# Fitting a helical minibinder to a Clostridium cation transporter

The surface this binder covers, on a cation transporter from Clostridium, is built mostly from helices. It offers a broad patch of nonpolar side chains, a cluster of tyrosines and a scattering of acidic residues. The binder is 65 residues long and lays two helices across it. Every structure and binding effect described here is inferred by computation rather than measured.

The target sequence, which may be one domain of the transporter: MENLKKHIFKHFAKVKVVHSMPGRLRLKLVNTSNIPEEYSYYIKYLKDALCILPGIDKVKFNHVIGTILIEYNVDKVYEEKILGWIDTIIKVGADNFQLIKDYGENNLQYVVDTLEQQLKDVVHKI

The starting binder: NSRKAAFALLISYYALLASYITKLIKELEKMEGDEEAEKIKKFLEEMPDPLKKFIAKLDEELKRQ

The predicted pose of the binder on its target:
Amino acid sequence: MENLKKHIFKHFAKVKVVHSMPGRLRLKLVNTSNIPEEYSYYIKYLKDALCILPGIDKVKFNHVIGTILIEYNVDKVYEEKILGWIDTIIKVGADNFQLIKDYGENNLQYVVDTLEQQLKDVVHKI
Amino acid sequence: NSRKAAFALLISYYALLASYITKLIKELEKMEGDEEAEKIKKFLEEMPDPLKKFIAKLDEELKRQ
Repeated sequence: MENLKKHIFKHFAKVKVVHSMPGRLRLKLVNTSNIPEEYSYYIKYLKDALCILPGIDKVKFNHVIGTILIEYNVDKVYEEKILGWIDTIIKVGADNFQLIKDYGENNLQYVVDTLEQQLKDVVHKI
Repeated sequence: NSRKAAFALLISYYALLASYITKLIKELEKMEGDEEAEKIKKFLEEMPDPLKKFIAKLDEELKRQ
């Protein structure tokens, strides 16, 4: 169940590379056209999230077609590192989906604290 | 701030996932006779409310800093 659940979430809840060249990466957010307003507000945070990597110069989200454009300095960062960071966050999120279900309504702070600790471990490796 | 950036990515990820839950459920329905797929489908049907609350809580935590 856990491995099957992670597999399904990976295939349907992640980004795809649409176009790639040195210094420019275009990602497609799976099924993101017509994102409900309540969730599109939160997707704006992608810009803030990716700026943690040194060398990210520009991040644009096109909400009509659901694409993220990333322009980056090839001397500071490379495509595989950008994708690896995104995959790591997806893995953390997928690993803790049951935790959100179990405690998300009656002990939400516990879930936040647990994920924060896991993210501290991941961020240390950048 | 690396904490803020990591929370921003989690908010984005779970918002995308929440917006796709119906499509994920439909894909699992195509796996007829698969008992594991049925269990995952039932799990996902219960997720929208806890995800909304969690996403809002993360956003709250991000803004308080």

Each round mutates the running best, initially the starting binder, and compares the variant with it.

Round 1. Lys53 to Phe replaces a charged side chain on the binder's second helix that rests against target Glu105. The mutation is predicted to weaken binding sharply and is dropped. No reliable pose emerges, but an aromatic ring is plausibly a poor substitute for a positive charge beside a glutamate.

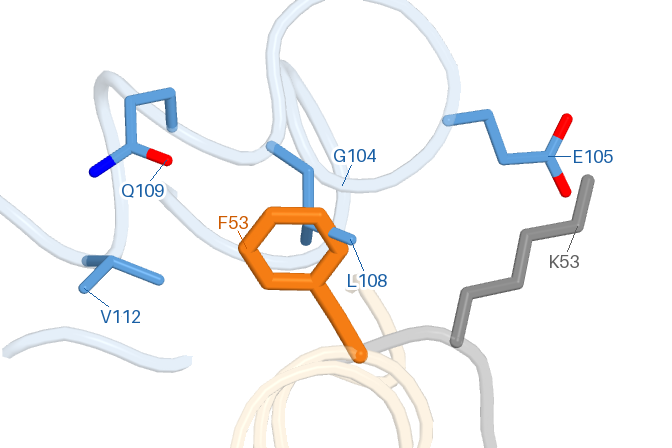
Lys53 to Phe overlaid on the earlier pose near target Glu105 and Leu108, with the old side chain gray, the new one orange and target residues blue. The close-ups each come from a single predicted structure, whose polar contacts are dashed; a bond that most other predictions lack is treated as absent in the text.

Round 2. On the first helix, Leu9 to Lys changes a residue that touches target Ala49, Trp85 and Ile89. This is predicted to diminish binding, so leucine stays. The variant's placement is uncertain, though the likely cost is burying a charge among nonpolar neighbors.

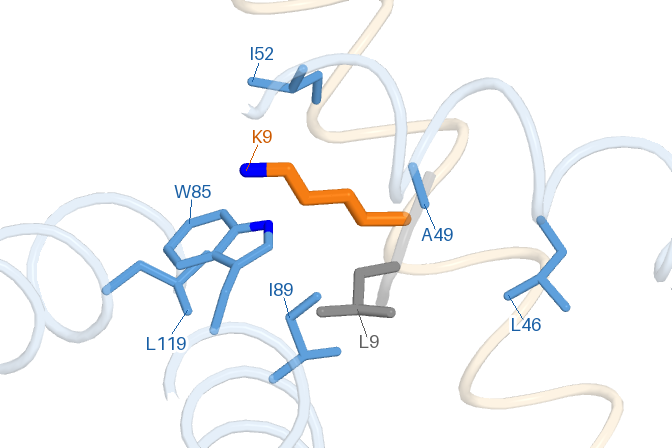
Leu9 to Lys, with target Ala49, Trp85 and Ile89.

Round 3. Asp59 to Thr alters a second-helix residue that lies against target Tyr42 and Tyr45 and hydrogen-bonds to the latter. Predicted binding is about the same, and the running best stands. Threonine keeps only the Tyr42 contact, while binder Arg3 gains a hydrogen bond to target Gln109 that may offset the loss.

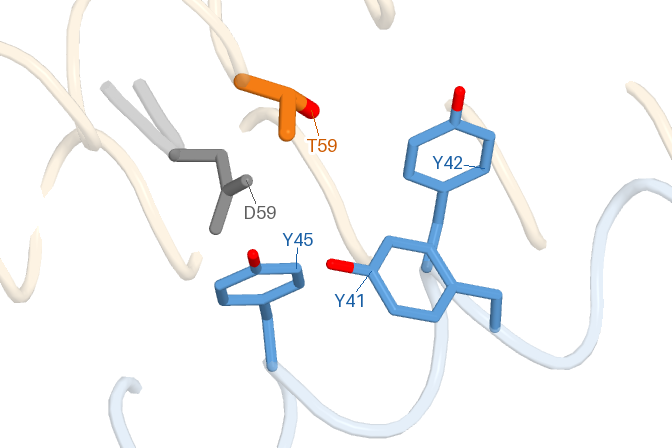
Asp59 to Thr beside target Tyr41, Tyr42 and Tyr45.

Round 4. Ile55 to Val shortens a second-helix side chain that leans on target Tyr42. With no real change in predicted binding, isoleucine remains. Valine still reaches the ring, and binder Asp59 picks up a hydrogen bond to target Tyr41. Either branched, nonpolar residue seems adequate here.

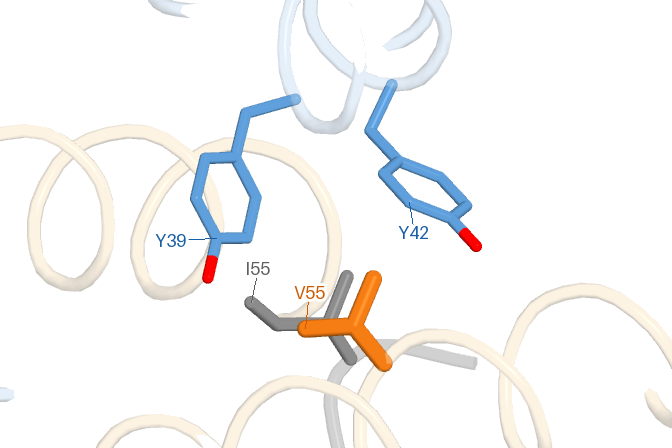
Ile55 to Val near target Tyr39 and Tyr42.

Round 5. Glu61 to Gln removes a charge late in the second helix, where the side chain only grazes target Gln109 and Val112. Binding is predicted to hold steady, and the mutation is not kept. Glutamine brushes target Leu108 and Gln109 just as lightly, suggesting that little depends on this charge.

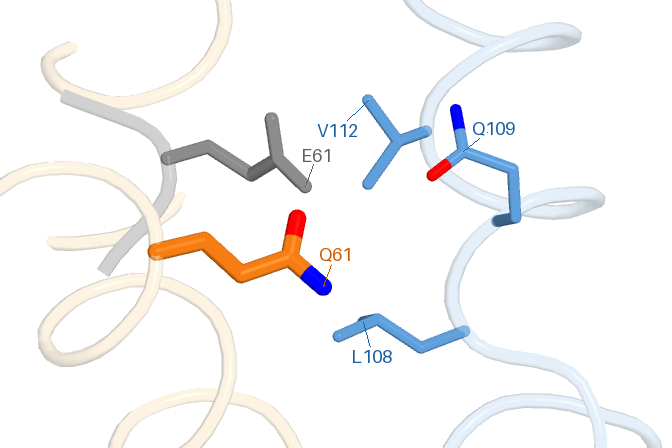
Glu61 to Gln, with target Leu108, Gln109 and Val112.

Round 6. Arg3 to Pro, at the start of the first helix, replaces a residue that forms a salt bridge with target Glu116. The predicted effect is negligible, so arginine stays. Proline makes no lasting target contact, while binder Leu9 now touches target Ile86. The salt bridge appears dispensable here, and helices often tolerate proline in their first turn.

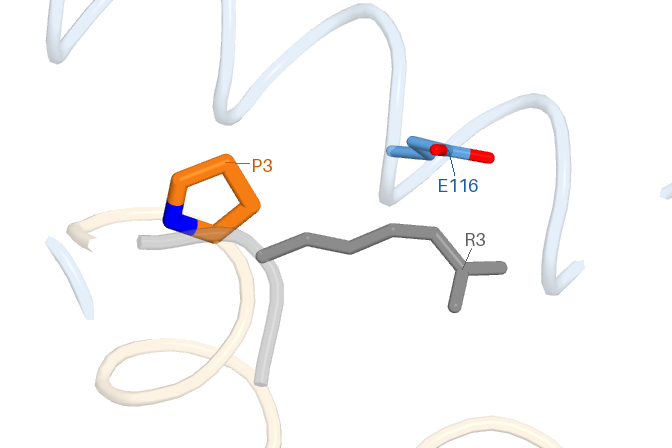
Arg3 to Pro beside target Glu116.

Round 7. Arg3 to Lys puts a different positive side chain in place of the same partner of target Glu116. Predicted binding stays level, and the running best is unchanged. Lysine only skims target Gln109 and Glu116, and binder Asp59 loses its packing against target Tyr45. This again suggests that the salt bridge contributes little.

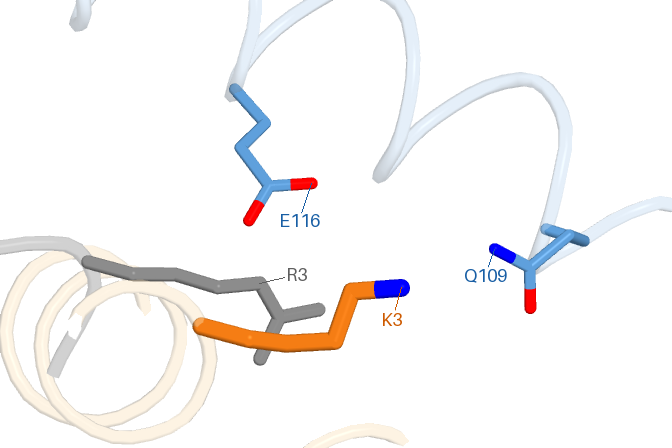
Arg3 to Lys near target Gln109 and Glu116.

Round 8. Phe7 to Ile and Leu9 to Phe arrive together on the first helix. Phe7 touches target Val112 and Glu116, while Leu9 sits against target Ala49, Trp85 and Ile89. The pair is predicted to boost binding greatly and becomes the running best. Ile7 keeps the Val112 contact, and Phe9 spans target Ala49, Ile89, Val92, Gly93, Leu115 and Leu119. Binder Ser2 and Arg3 also gain hydrogen bonds to target Glu116 and Gln109, respectively. The ring probably fills a nonpolar pocket that leucine only partly occupies and lysine suits poorly, but neither mutation is tested alone, so the credit belongs to the pair.

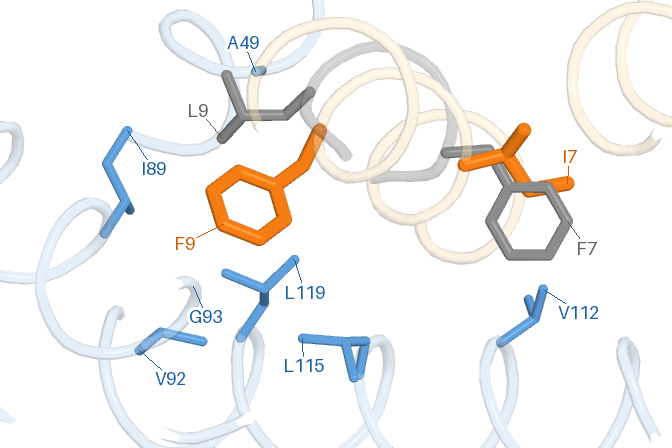
Phe7 to Ile and Leu9 to Phe, with the old binder overlaid on the new pose, among target Ala49, Ile89, Val92, Val112 and Leu115.

Round 9. Lys57 to Trp swaps a second-helix residue that hydrogen-bonds to the backbone of target Glu105. It is predicted to diminish binding severely, and lysine is retained. The complex cannot be modelled with confidence, but a rigid, bulky ring probably cannot reproduce the reach of lysine's flexible, charged tip.

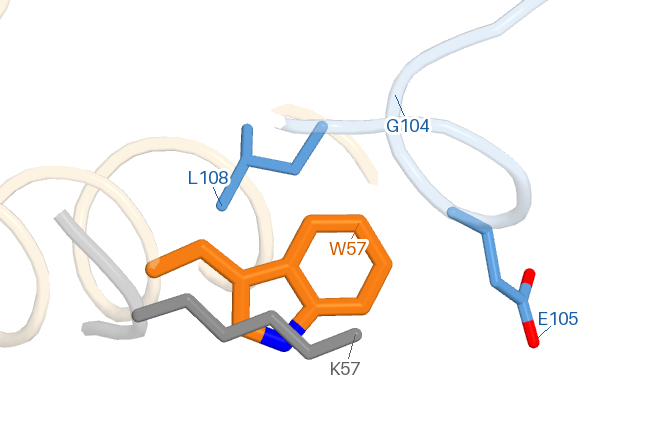
Lys57 to Trp, with target Gly104, Glu105 and Leu108.

Round 10. Leu44 to Arg changes a second-helix residue in contact with target Phe97. Binding is predicted to weaken greatly, so the mutation is discarded. There is no dependable pose to inspect, although a long, charged side chain may disrupt the nonpolar packing that leucine provides.

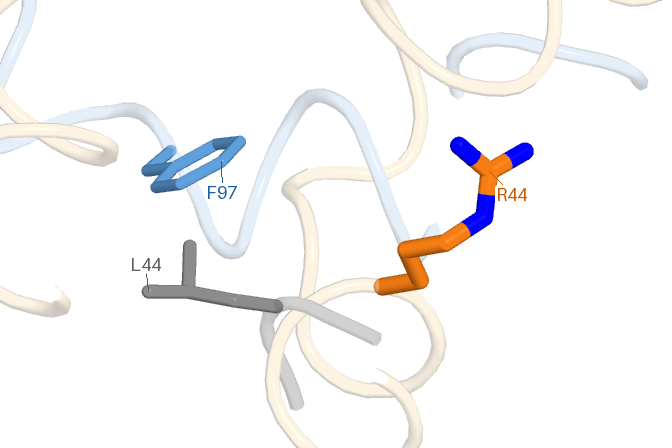
Leu44 to Arg overlaid on the earlier pose beside target Phe97.

Round 11. Ile11 to Val and Ile55 to Glu affect both binder helices where they meet the tyrosine cluster. Both isoleucines touch target Tyr42, and Ile11 also meets target Tyr45. The combination is predicted to weaken binding substantially and is set aside. Val11 keeps its contacts, but Glu55 hardly reaches Tyr42, and the losses elsewhere include the salt bridge from binder Lys52 to target Glu38. Since position 55 tolerates valine, its new charge is a reasonable suspect, though Val11 may contribute.

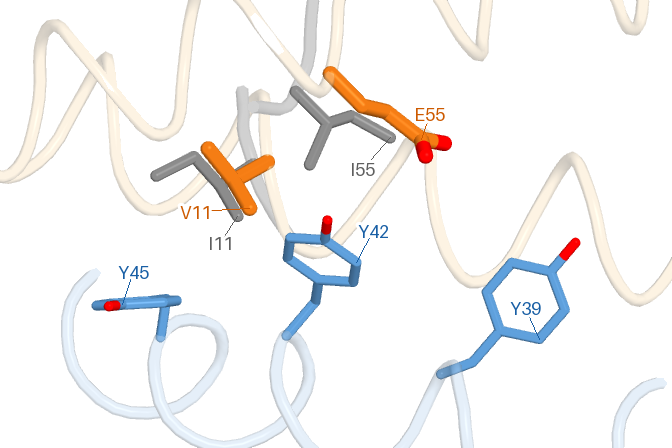
Ile11 to Val and Ile55 to Glu near target Tyr39, Tyr42 and Tyr45.

Round 12. Near the binder's end, Leu62 to Tyr replaces a residue resting on target Tyr45. This is predicted to strengthen binding and joins the running best. Tyrosine preserves that contact and adds a hydrogen bond to target Asp48. It likely suits a spot where an aromatic surface adjoins an acidic group.

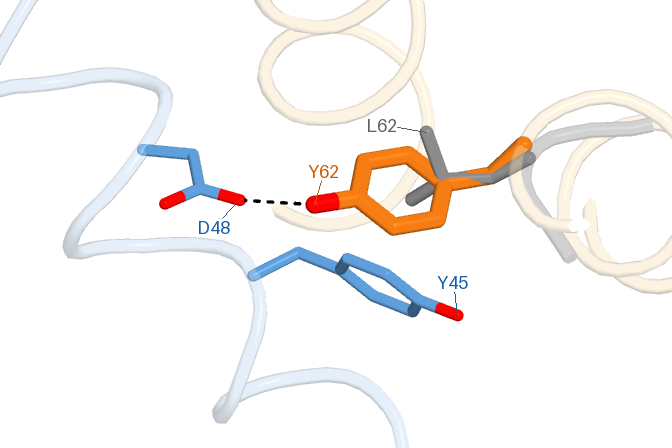
Leu62 to Tyr, with target Tyr45 and Asp48.

Round 13. Leu51 to Val and Lys57 to Ser shorten two second-helix residues. The leucine contacts target Phe97, and the lysine bonds to the backbone of target Glu105. Together they are predicted to diminish binding sharply, and neither is kept. Without a trustworthy pose, this round alone cannot distinguish lost packing from a lost hydrogen bond.

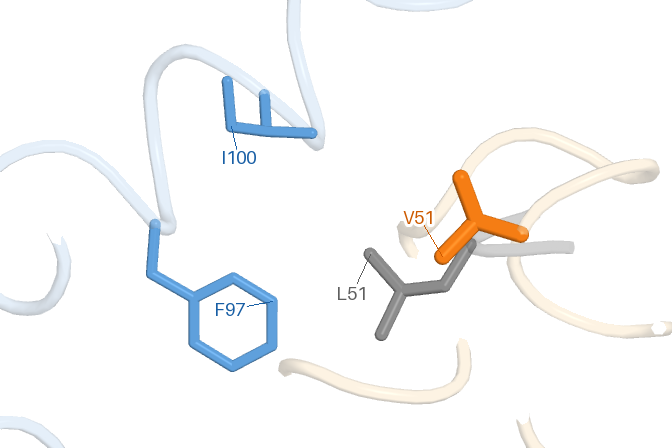
Leu51 to Val overlaid on the earlier pose near target Phe97 and Ile100.

Round 14. Lys57 to Ser now comes alone, changing the residue bonded to the backbone of target Glu105. It too is predicted to weaken binding greatly and is dropped. The pose is again uncertain, but serine is probably too short to make the bond. This mutation could account for the previous result, leaving the effect of binder Val51 unknown.

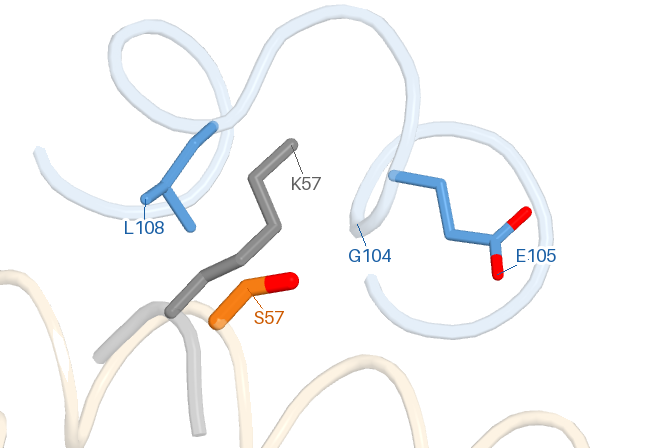
Lys57 to Ser beside target Gly104, Glu105 and Leu108.

Round 15. Pro48 to Arg alters a second-helix residue that only brushes target Tyr39. The change is predicted to boost binding and is carried forward. Arginine touches Tyr39 no more firmly, so its own contacts do not explain the gain. Elsewhere, binder Tyr20 and Met47 gain contact with target Ile8, and Met47 with target Phe9, while binder Leu10 and Ala15 lose some packing. Removing a proline may let the helix settle differently.

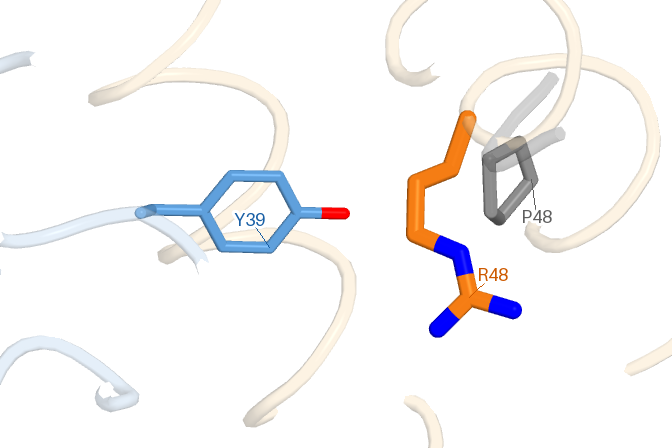
Pro48 to Arg near target Tyr39.

Round 16. Arg3 to Ile is paired with Ala56 to Thr. In the running best, Arg3 forms salt bridges with target Asp113 and Glu116, hydrogen-bonds to Gln109 and touches Val112, while binder Ala56 grazes target Tyr42. Binding is predicted to diminish greatly, so both mutations are rejected. Ile3 lies against target Leu119 and Lys120 instead, Thr56 still only grazes Tyr42, and binder Phe9 loses target Val92. Arginine's polar network may matter more now than in rounds 6 and 7, but the threonine could also be responsible.

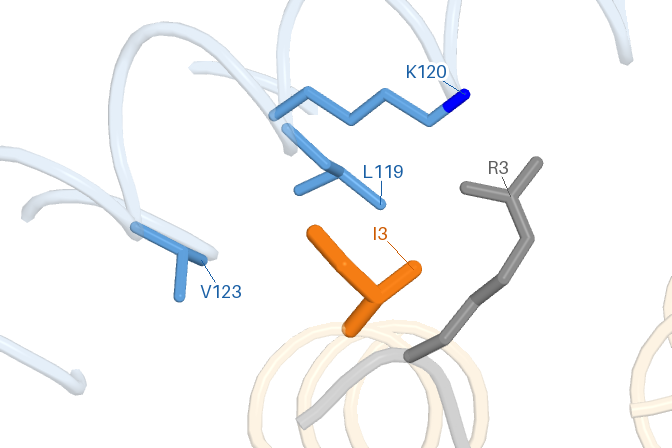
Arg3 to Ile, with the old binder overlaid on the new pose, near target Leu119, Lys120 and Val123.

Round 17. Lys57 to Arg and Asp59 to Glu both preserve charge. Lys57 bonds to the backbone of target Glu105, while Asp59 touches target Tyr41 and Tyr42 and hydrogen-bonds to Tyr45. Predicted binding is essentially unchanged, and the running best stands. Arg57 bonds to the backbones of target Gly104 and Glu105, and Glu59 adds a hydrogen bond to target Tyr41 and a salt bridge with Lys44. The added contacts bring no evident benefit, but arginine appears able to do lysine's job.

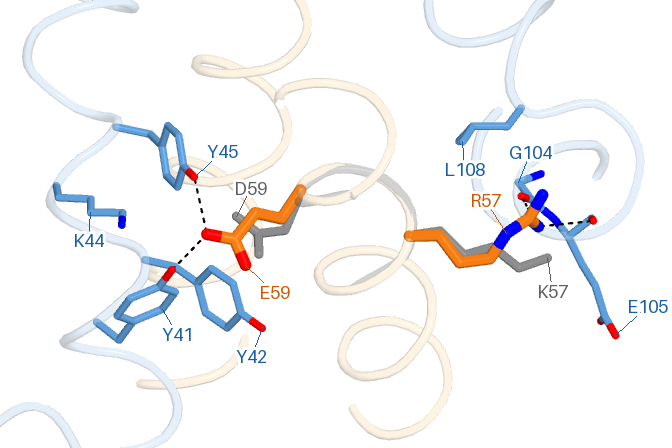
Lys57 to Arg and Asp59 to Glu, with target Tyr41, Lys44, Tyr45, Gly104 and Glu105.

Round 18. Phe43 to Glu replaces a second-helix ring lying against target Met1 and Leu4. The variant is predicted to bind about as well and is not adopted. Glutamate keeps only the Met1 contact, while binder Tyr13 and Ile21 gain contacts with target Phe9 and Ile8, respectively. This spot by the target's chain end may be exposed enough to accept a charge.

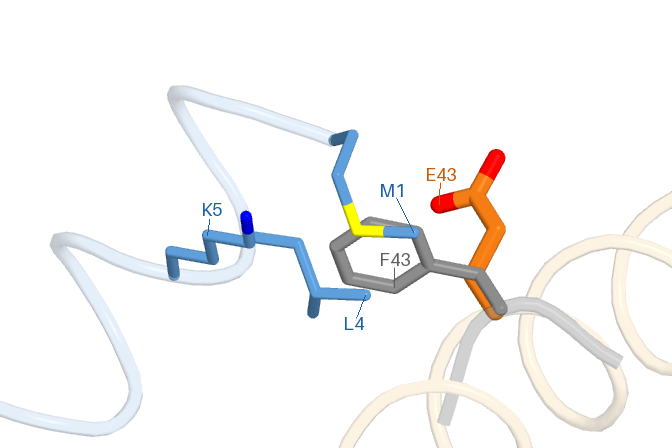
Phe43 to Glu beside target Met1, Leu4 and Lys5.

The best design overall carries Phe7 to Ile, Leu9 to Phe, Pro48 to Arg and Leu62 to Tyr, which together are predicted to strengthen binding greatly over the start.

Its sequence: NSRKAAIAFLISYYALLASYITKLIKELEKMEGDEEAEKIKKFLEEMRDPLKKFIAKLDEEYKRQ

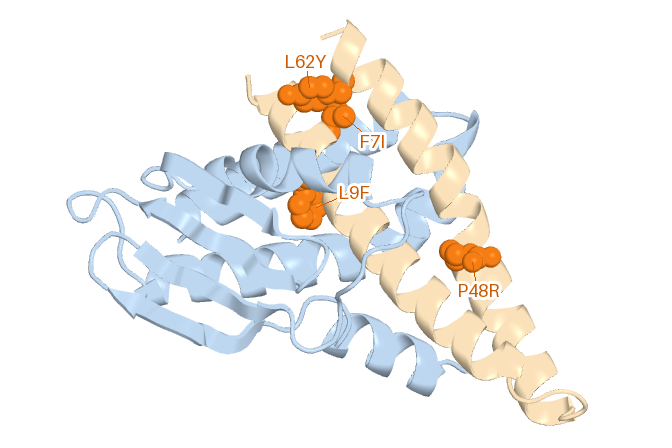
The final complex, with the target pale blue, the binder pale orange and side chains that differ from the start as orange spheres.

Against this target, the predictions favor a nonpolar core with well-placed polar contacts around it. On the binder's first helix, that means Phe9, accompanied by Ile7, filling the pocket between target Ala49, Ile89 and Leu115. On the second, they favor leucine at 44, a branched nonpolar residue at 55 against target Tyr42, and tyrosine at 62 reaching target Tyr45 and Asp48. Position 57 appears to need a long, positive hydrogen-bond donor for the backbone of target Glu105, and arginine is preferred to proline at 48.

Binder positions 43, 59 and 61 tolerate the substitutions tried, while Arg3 is safer left in place in the final design. The predictions argue against a positive charge at 9 or 44, phenylalanine in place of Lys53, tryptophan or serine at 57 and, less certainly, an acidic residue at 55.